# Shaping a minibinder against a STAS-like domain

A phenylalanine on one of the target's helices is the most distinctive residue of this site, offering a broad aromatic surface among a mix of polar and nonpolar neighbours. The target is a STAS-like domain-containing protein from Bacteroides caecigallinarum, and the binder is an 81-residue helical minibinder. All structures and binding effects described here are inferred by computation rather than observed.

Target sequence: YKPMKTIKISDYVSLNQAATVDEGQKIYDLIIQYLQNKEEVELDFSDITVITTAFLNIAIGCLYENYTSEELNEYIKFSNLLPGKKERIAMVAENAKIFYSEKKNLFENNVDNAIYGGKNL

Starting binder: MSLKRLRVPLFLFLNLLISNIKDEGKKEEIKKEAYEAVKKANKEEIKEVLKIVEEFEIKGDEGDKEEQEKLLAKILSILRR

A model of the two together, with the target as the first chain:
């Protein structure tokens, strides 16, 4: 058995606030490494007092572009969340799932990328 | 971070903000207009709006519907300049 790896969120944010897009991008990049290796990862929210949708949309929401809910639920575990924060994460996840379903149908497809190079997506 | 990458958190945030609109027809129209505005905005406009969103949420006003409506109007005003 491999021990589950842990990302301690407080190591990557200021003032124990998971608040910014830049902070969320750092977490996203770490999560992707685990997902690409098909490894479980724990996101440890110990000491975190504020979690914004700006942070969550990039760190978690963007994962739905290339991964299903089933895959993400299998590999990503959350721990030490203050009351109410799990519901906020669930709301962000559901919104991202809907957005990427709509994006595939309305805003982005292979023809547009091939013709216009993706710069204007 | 690239312009394409910066757009995503703004799209997602706008979806959350717009989801509180009860009129489904109006909601869909506003969503289409907001997405077009985000697609046309330059990198500096996107960064400006993202900082406003971050500050709004750190302040803790996200439960106030009047402040949410003001925020949406402010975002669209910046993106349509």
């Amino acid at each position: 058995y491999k021990p589950m790896k842990t990302i301690k969120i407080s190591d990557y944010v200021s003032l124990n606030q998971a608040a910014t897009v830049d902070e969320g991008q750092k977490i996203y990049d770490l999560i992707i490494q685990y997902l690409q290796n098909k490894e479980e990862v724990e996101l440890d929210f110990s000491d975190i007092t504020v979690i914004t949708t700006a942070f969550l949309n990039i760190a978690i929401g963007c994962l739905y572009e290339n991964y299903t809910s089933e895959e993400l639920n299998e590999y990503i575990k959350f721990s030490n969340l203050l009351p109410g924060k799990k519901e906020r994460i669930a709301m962000v996840a559901e919104n991202a799932k809907i957005f990427y379903s709509e994006k595939k149908n309305l805003f982005e497809n292979n023809v547009d990328n091939a013709i216009y190079g993706g710069k204007n997506l | 971070m690239s312009l394409k990458r910066l757009r995503v958190p703004l799209f997602l945030f706008l979806n959350l903000l717009i989801s509180n609109i009860k009129d489904e027809g109006k909601k869909e129209e506003i969503k289409k207009e907001a997405y077009e505005a985000v697609k046309k905005a330059n990198k500096e406009e996107i960064k400006e709006v993202l900082k406003i969103v971050e500050e709004f949420e750190i302040k803790g006003d996200e439960g106030d519907k009047e402040e949410q409506e003001k925020l949406l109007a402010k975002i669209l005003s910046i993106l349509r300049r």

In the starting model, binder helix 1 lays F11 and L12 against that phenylalanine, target F99. Helix 2 reaches target E102 and F107, while helix 3 brings its E54 and E57 up to the target backbone. Each variant is built on the best design so far and compared with it.

## Helices 1 and 3 across the site

Under F11M/E54D, predicted binding is worse, so the starting design stays. Binder M11 keeps the contact with target F99 and adds target A114 and I115. Binder E54 rests against target T20 and hydrogen-bonds to the V21 backbone, whereas aspartate, one carbon shorter, loses that bond and only grazes the surface. Lost reach is a plausible cause, but the two mutations are not separated.

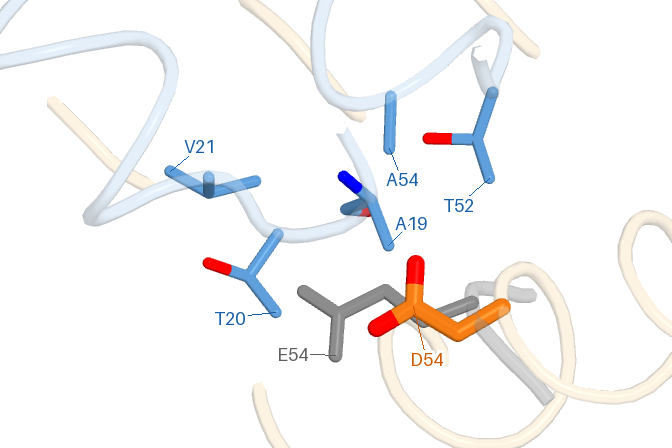
E54D beside target A19, T20 and V21, with the old side chain in gray, the new one in orange and target residues in blue. Each close-up shows one of several predicted models, with close polar atoms joined by dashes; the discussion ignores those that don't recur across predictions.

The predicted affinity of the F13Y variant comes out about even with the starting design, and it is not kept. Binder F13 only skims target T53 and N57. Tyrosine keeps the ring, adds a hydroxyl and sits more firmly against target T53, apparently to little effect.

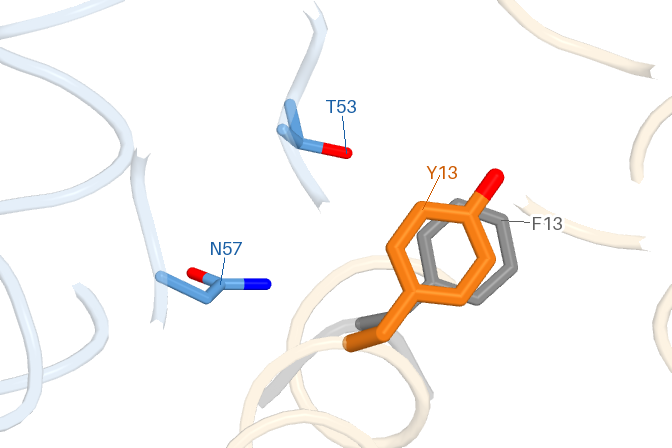
F13Y with target T53 and N57.

N15M makes the binder bind better in the model, and this becomes the best design so far. Binder N15 brushes target N95 and F99, while the more hydrophobic methionine finds no stable partner. The pose shifts, and binder K4 gains a salt bridge to target E65. Binder L12 and L16 lose their contacts with target N95, and binder K31 its bridge to target E102. These changes do not readily explain the gain.

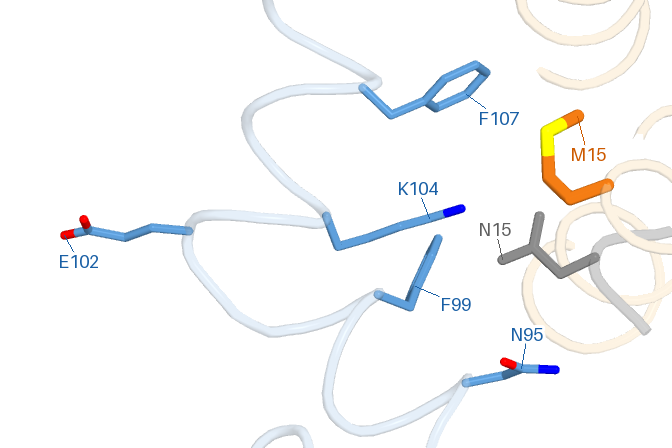
N15M with target N95, F99 and E102.

Modelled next is E54Y, which appears to impair binding severely and is dropped. The tyrosine lies against target A19 and T20 but makes no hydrogen bond to the V21 backbone, and binder I58 loses touch with target A19. Contacts regained at target N95 evidently do not compensate. Since aspartate also loses the bond, the likely requirement is a carboxylate with enough reach to meet the backbone NH.

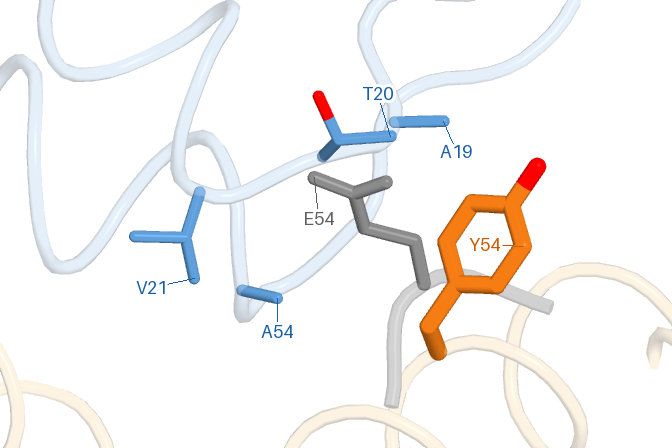
E54Y with target A19, T20, V21 and A54.

## Around target C62, and the helix 2 flank

If R5K/V8T were made, binding would probably be compromised, so the N15M design stands. Binder R5 lies along target Y28, I58 and C62, and lysine trades the C62 contact for target Q25. Binder T8 meets target C62 as valine does, but with a hydroxyl replacing a methyl. The pose shifts and binder M15 reaches target N95 and F99, so the contacts offer no clear culprit.

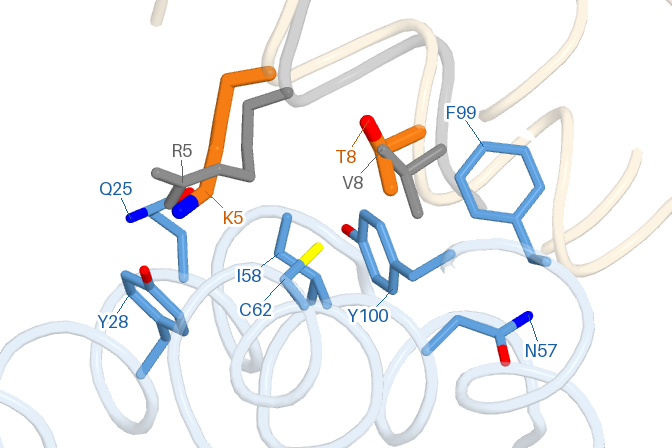
R5K/V8T with target Q25, Y28, I58 and C62.

With Y35I, computed binding is worse, and the tyrosine stays. Binder Y35 has only a glancing contact with target F107 at this stage, and isoleucine has no lasting contact at all. Farther off, binder R5 loses target C62. A β-branched residue may suit helix 2 less well, though that is a guess.

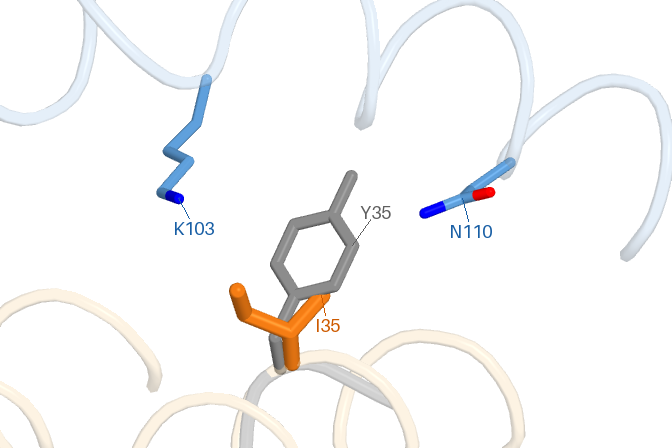
Y35I with target K103 and N110, the old binder superposed on the new pose.

The predicted affinity of the R5K/P9G variant comes out ahead, and both mutations join N15M in the best design so far. Binder K5 now keeps arginine's contacts with target Y28, I58 and C62 and also hydrogen-bonds to target Q25. Binder P9 sits against target V21 and I58, whereas glycine only brushes target N57 and I58.

The pose shifts: binder V8 leaves target C62, binder M15 settles against target N95 and F99, and binder L12 regains its backbone hydrogen bond to target N95. Removing proline's rigid ring may let the helix seat differently, but neither mutation is tested alone, so the credit belongs to the pair.

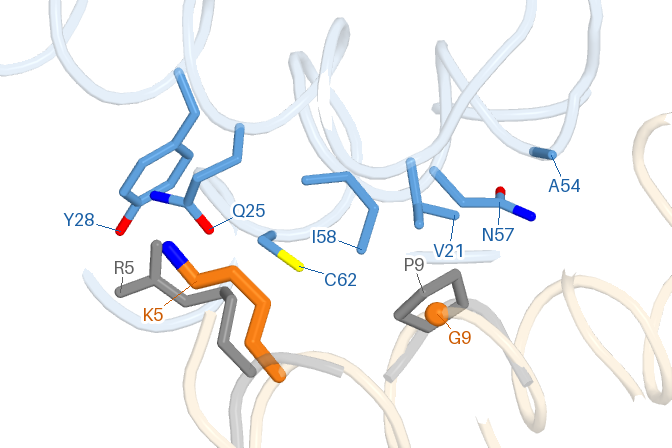
R5K/P9G with target V21, Q25, Y28, I58 and C62.

V8T makes no real difference to modelled binding and is not carried forward. Binder V8 now rests against target F99, and the similarly sized threonine keeps that contact while adding target C62. In this background, the position seems to tolerate a small polar group.

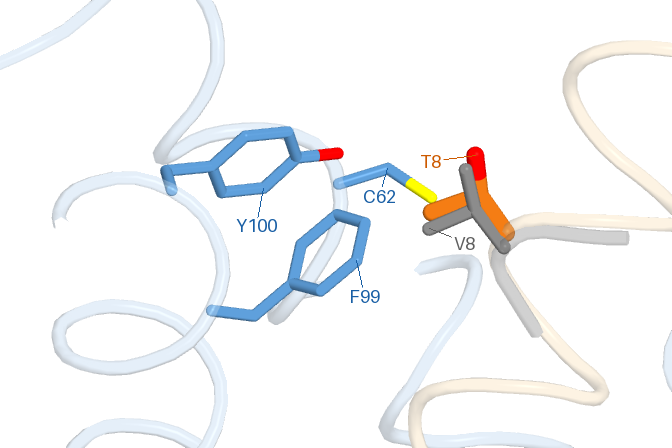
V8T with target C62, F99 and Y100.

The charge reversal K31E appears to leave binding unaffected in the model, so lysine stays. Binder K31 forms a salt bridge with target E102, and glutamate pairs with neighbouring target K103 instead. The target offers both charges here, so one bridge probably just replaces the other.

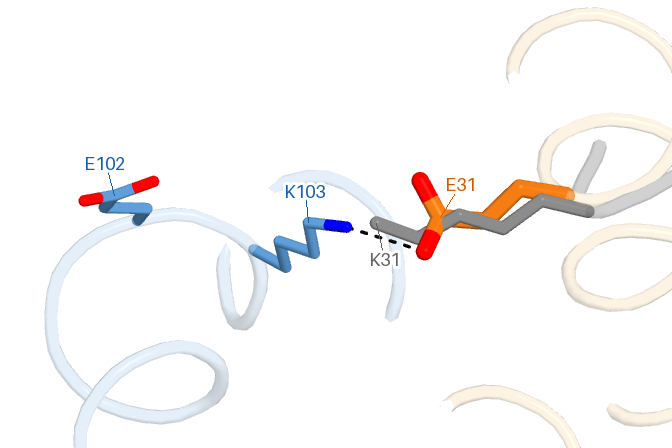
K31E with target E102 and K103.

## From target T53 to F99

If L16V/E57D were made, binding would probably suffer, and neither is kept. Binder L16 spans target T53, M91 and N95, while the shorter valine reaches only M91. Binder D57 preserves glutamate's hydrogen bonds to the backbone of target T53 and A54 but loses the one to the T53 side chain. Binder L12 also loses its bond to target N95. Either shortening could be responsible.

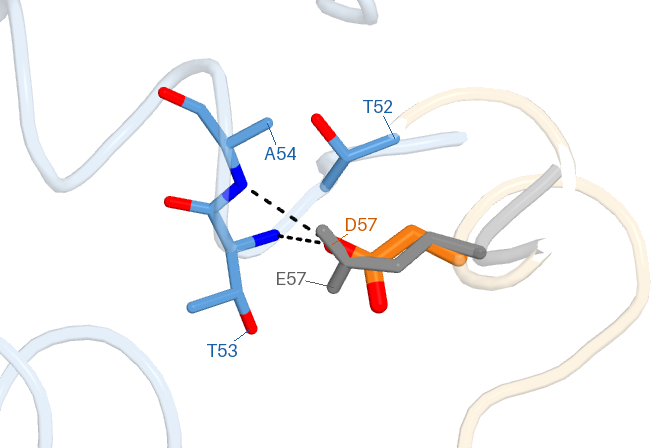
E57D with target T52, T53 and A54.

Under L6F/L16E, predicted binding is far worse, and the pair is discarded. Binder F6 makes fuller contact with target V21 than leucine does, but binder M1 loses that same partner. Binder E16 retains only target M91, placing a charge beside a nonpolar side chain. The hydrogen bonds from binder K5 to target Q25 and binder L12 to target N95 also go. Both the added bulk and the added charge may contribute.

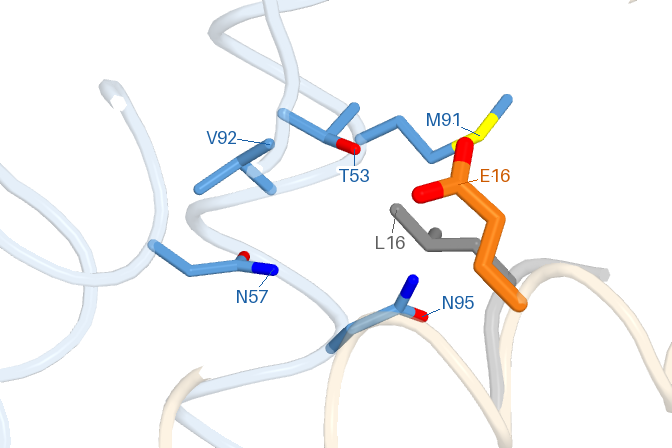
L16E with target T53, M91, V92 and N95.

The computed affinity of the F11R variant comes out level with the best design so far, which stays. Arginine leans on target F99 as binder F11 does, plausibly because its long chain and flat guanidinium can both lie against a ring. Binder K5 loses some packing against target Q25 and Y28 at no evident cost.

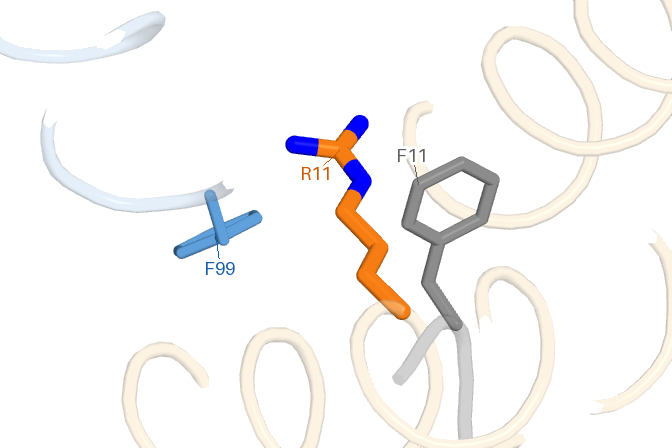
F11R with target F99.

F11Q leaves the binder binding about the same in the model, and is not adopted. Glutamine also contacts target F99, although binder K5 loses its hydrogen bond to target Q25. Binder position 11 does not seem to need an aromatic ring.

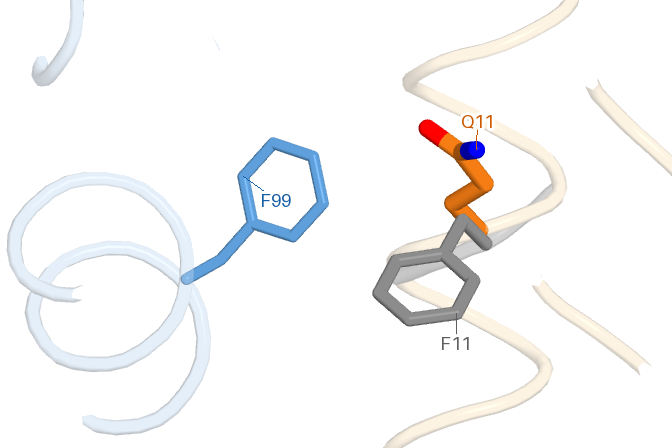
F11Q with target F99.

When L12K is modelled, it appears to impair binding drastically, and leucine stays. Binder L12 nestles among target N57, A96 and F99, with a backbone hydrogen bond to target N95. The lysine variant cannot be placed reliably on the target, so its contacts are unknown. The likely problem is the cost of burying a charge in a snug, largely nonpolar spot.

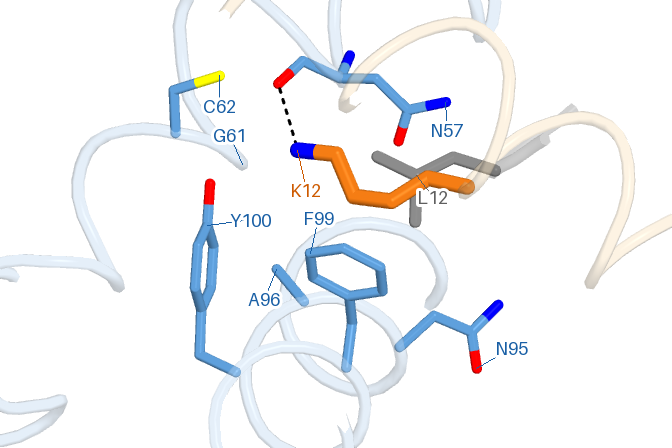
L12K with target N57, N95, A96 and F99.

If V53I/E57Y were made, binding would probably weaken, so the design is unchanged. Binder position 53 only grazes target A54 with either side chain. Binder Y57 keeps a contact with target T52 but loses all of glutamate's hydrogen bonds to target T53 and A54. A carboxylate suits the free backbone NH groups at the start of a target helix, which makes E57Y the likelier cause, though it is not isolated.

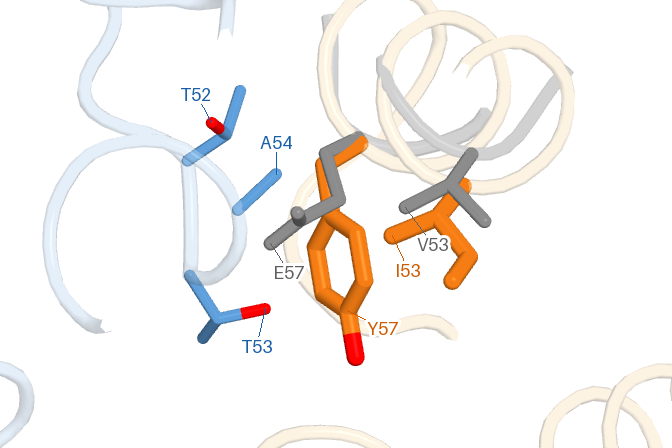
V53I/E57Y with target T52, T53 and A54.

Under F11L, expected binding is essentially unaffected, and phenylalanine remains. Leucine maintains the contact with target F99, while binder M15 slips away from target N95 and F99. Aromatic, aliphatic, polar and positively charged residues thus fare alike at binder position 11, suggesting a partly exposed rim position.

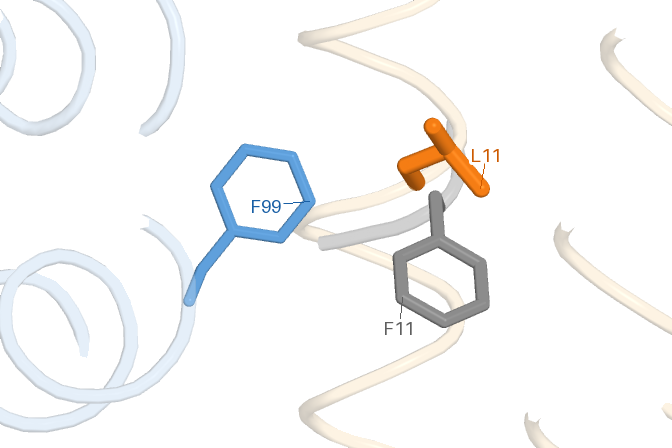
F11L with target F99.

## Helix 1 and the target's C-terminal stretch

The predicted affinity of the F13P/Y35D variant comes out behind, and it is set aside. Binder P13 skims target T53 and N57 as phenylalanine does. Binder D35 hydrogen-bonds to the backbone of target L106, F107 and E108, but sits near the negative charge of E108. The pose shifts, separating binder K4 from target E65 and binder L12 from target N57. A proline disturbing helix 1, charge repulsion, or both could outweigh the new bonds.

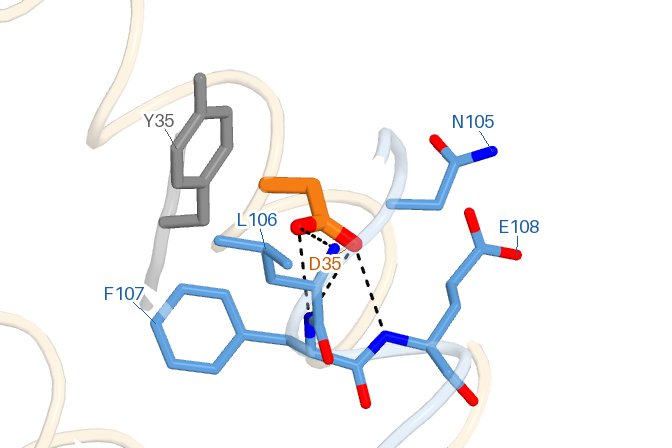
Y35D with target N105, L106, F107 and E108.

K4Y/L12I makes the binder bind far worse in the model, and is not kept. Binder Y4 gives up lysine's salt bridge to target E65, instead touching target E65, F107 and E108 and hydrogen-bonding to the K104 backbone. Binder I12 keeps target N57 and F99 but loses A96 and the bond to N95, and binder M15 and L16 lose contacts too. Isoleucine's branch near the backbone may fit poorly, although the lost salt bridge could also matter.

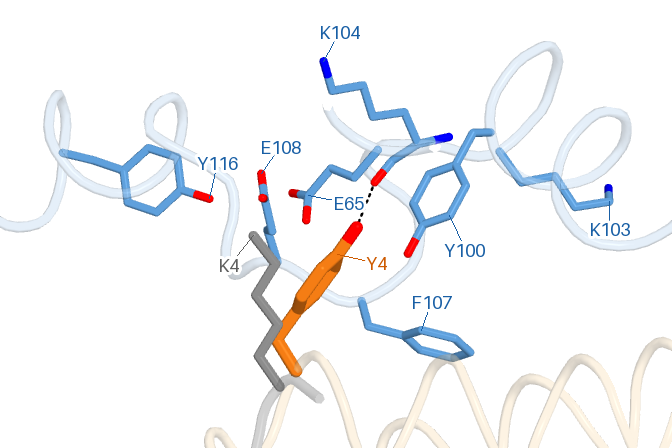
K4Y with target E65, K104, F107 and E108.

Modelled together, F13Y/L16E appear to impair binding, and neither is retained. Binder Y13 again settles against target T53, and binder E16 again holds only target M91, with the hydrogen bonds to target Q25 and N95 lost elsewhere on helix 1. F13Y alone is neutral in the starting design, so suspicion falls on the glutamate, allowing for the different background.

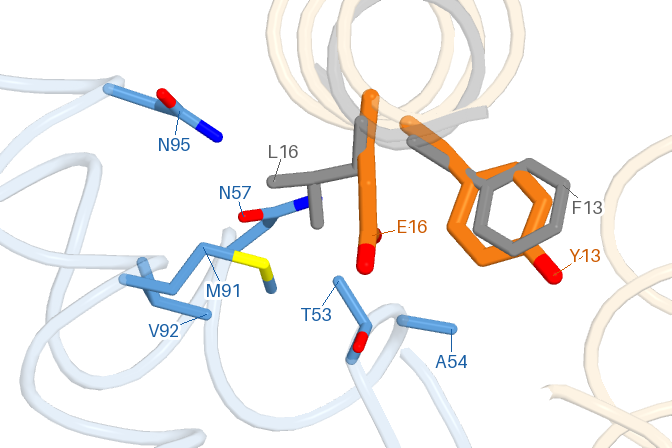
F13Y/L16E with target T53, N57, M91 and N95.

## The interface as a whole

The best design overall carries R5K/P9G/N15M. It is predicted to bind far better than the starting design, and its interface is modelled with confidence.

Final binder: MSLKKLRVGLFLFLMLLISNIKDEGKKEEIKKEAYEAVKKANKEEIKEVLKIVEEFEIKGDEGDKEEQEKLLAKILSILRR

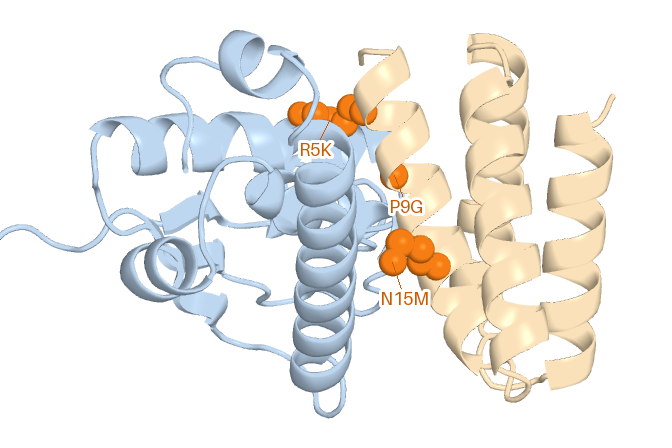
The final complex, with the target in pale blue, the binder in pale orange and the side chains that differ from the start as orange spheres.

The predictions favor a hydrophobic face on binder helix 1: leucine at 12 against target N57, A96 and F99, methionine at 15 beside target N95 and F99, and leucine at 16 spanning target T53, M91 and N95. Earlier in that helix, they favor lysine at 5 together with glycine at 9. On helix 3 they favor glutamates at 54 and 57, which offer carboxylates to the target backbone at V21, T53 and A54.

Binder position 11 is permissive, and the models also tolerate threonine at 8, tyrosine at 13 and either charge at 31. Tyrosine is best left at 35, for reasons the contacts do not make clear.

The clearest things to avoid are lysine at binder position 12 and tyrosine at 54. Paired mutations also argue, less directly, against isoleucine at 12, proline at 13, a shorter or acidic residue at 16, aspartate at 54 or 57, and tyrosine at 57. In these predictions, extra contacts at the edge do not make up for disturbing the central leucines or the glutamates' hydrogen bonds.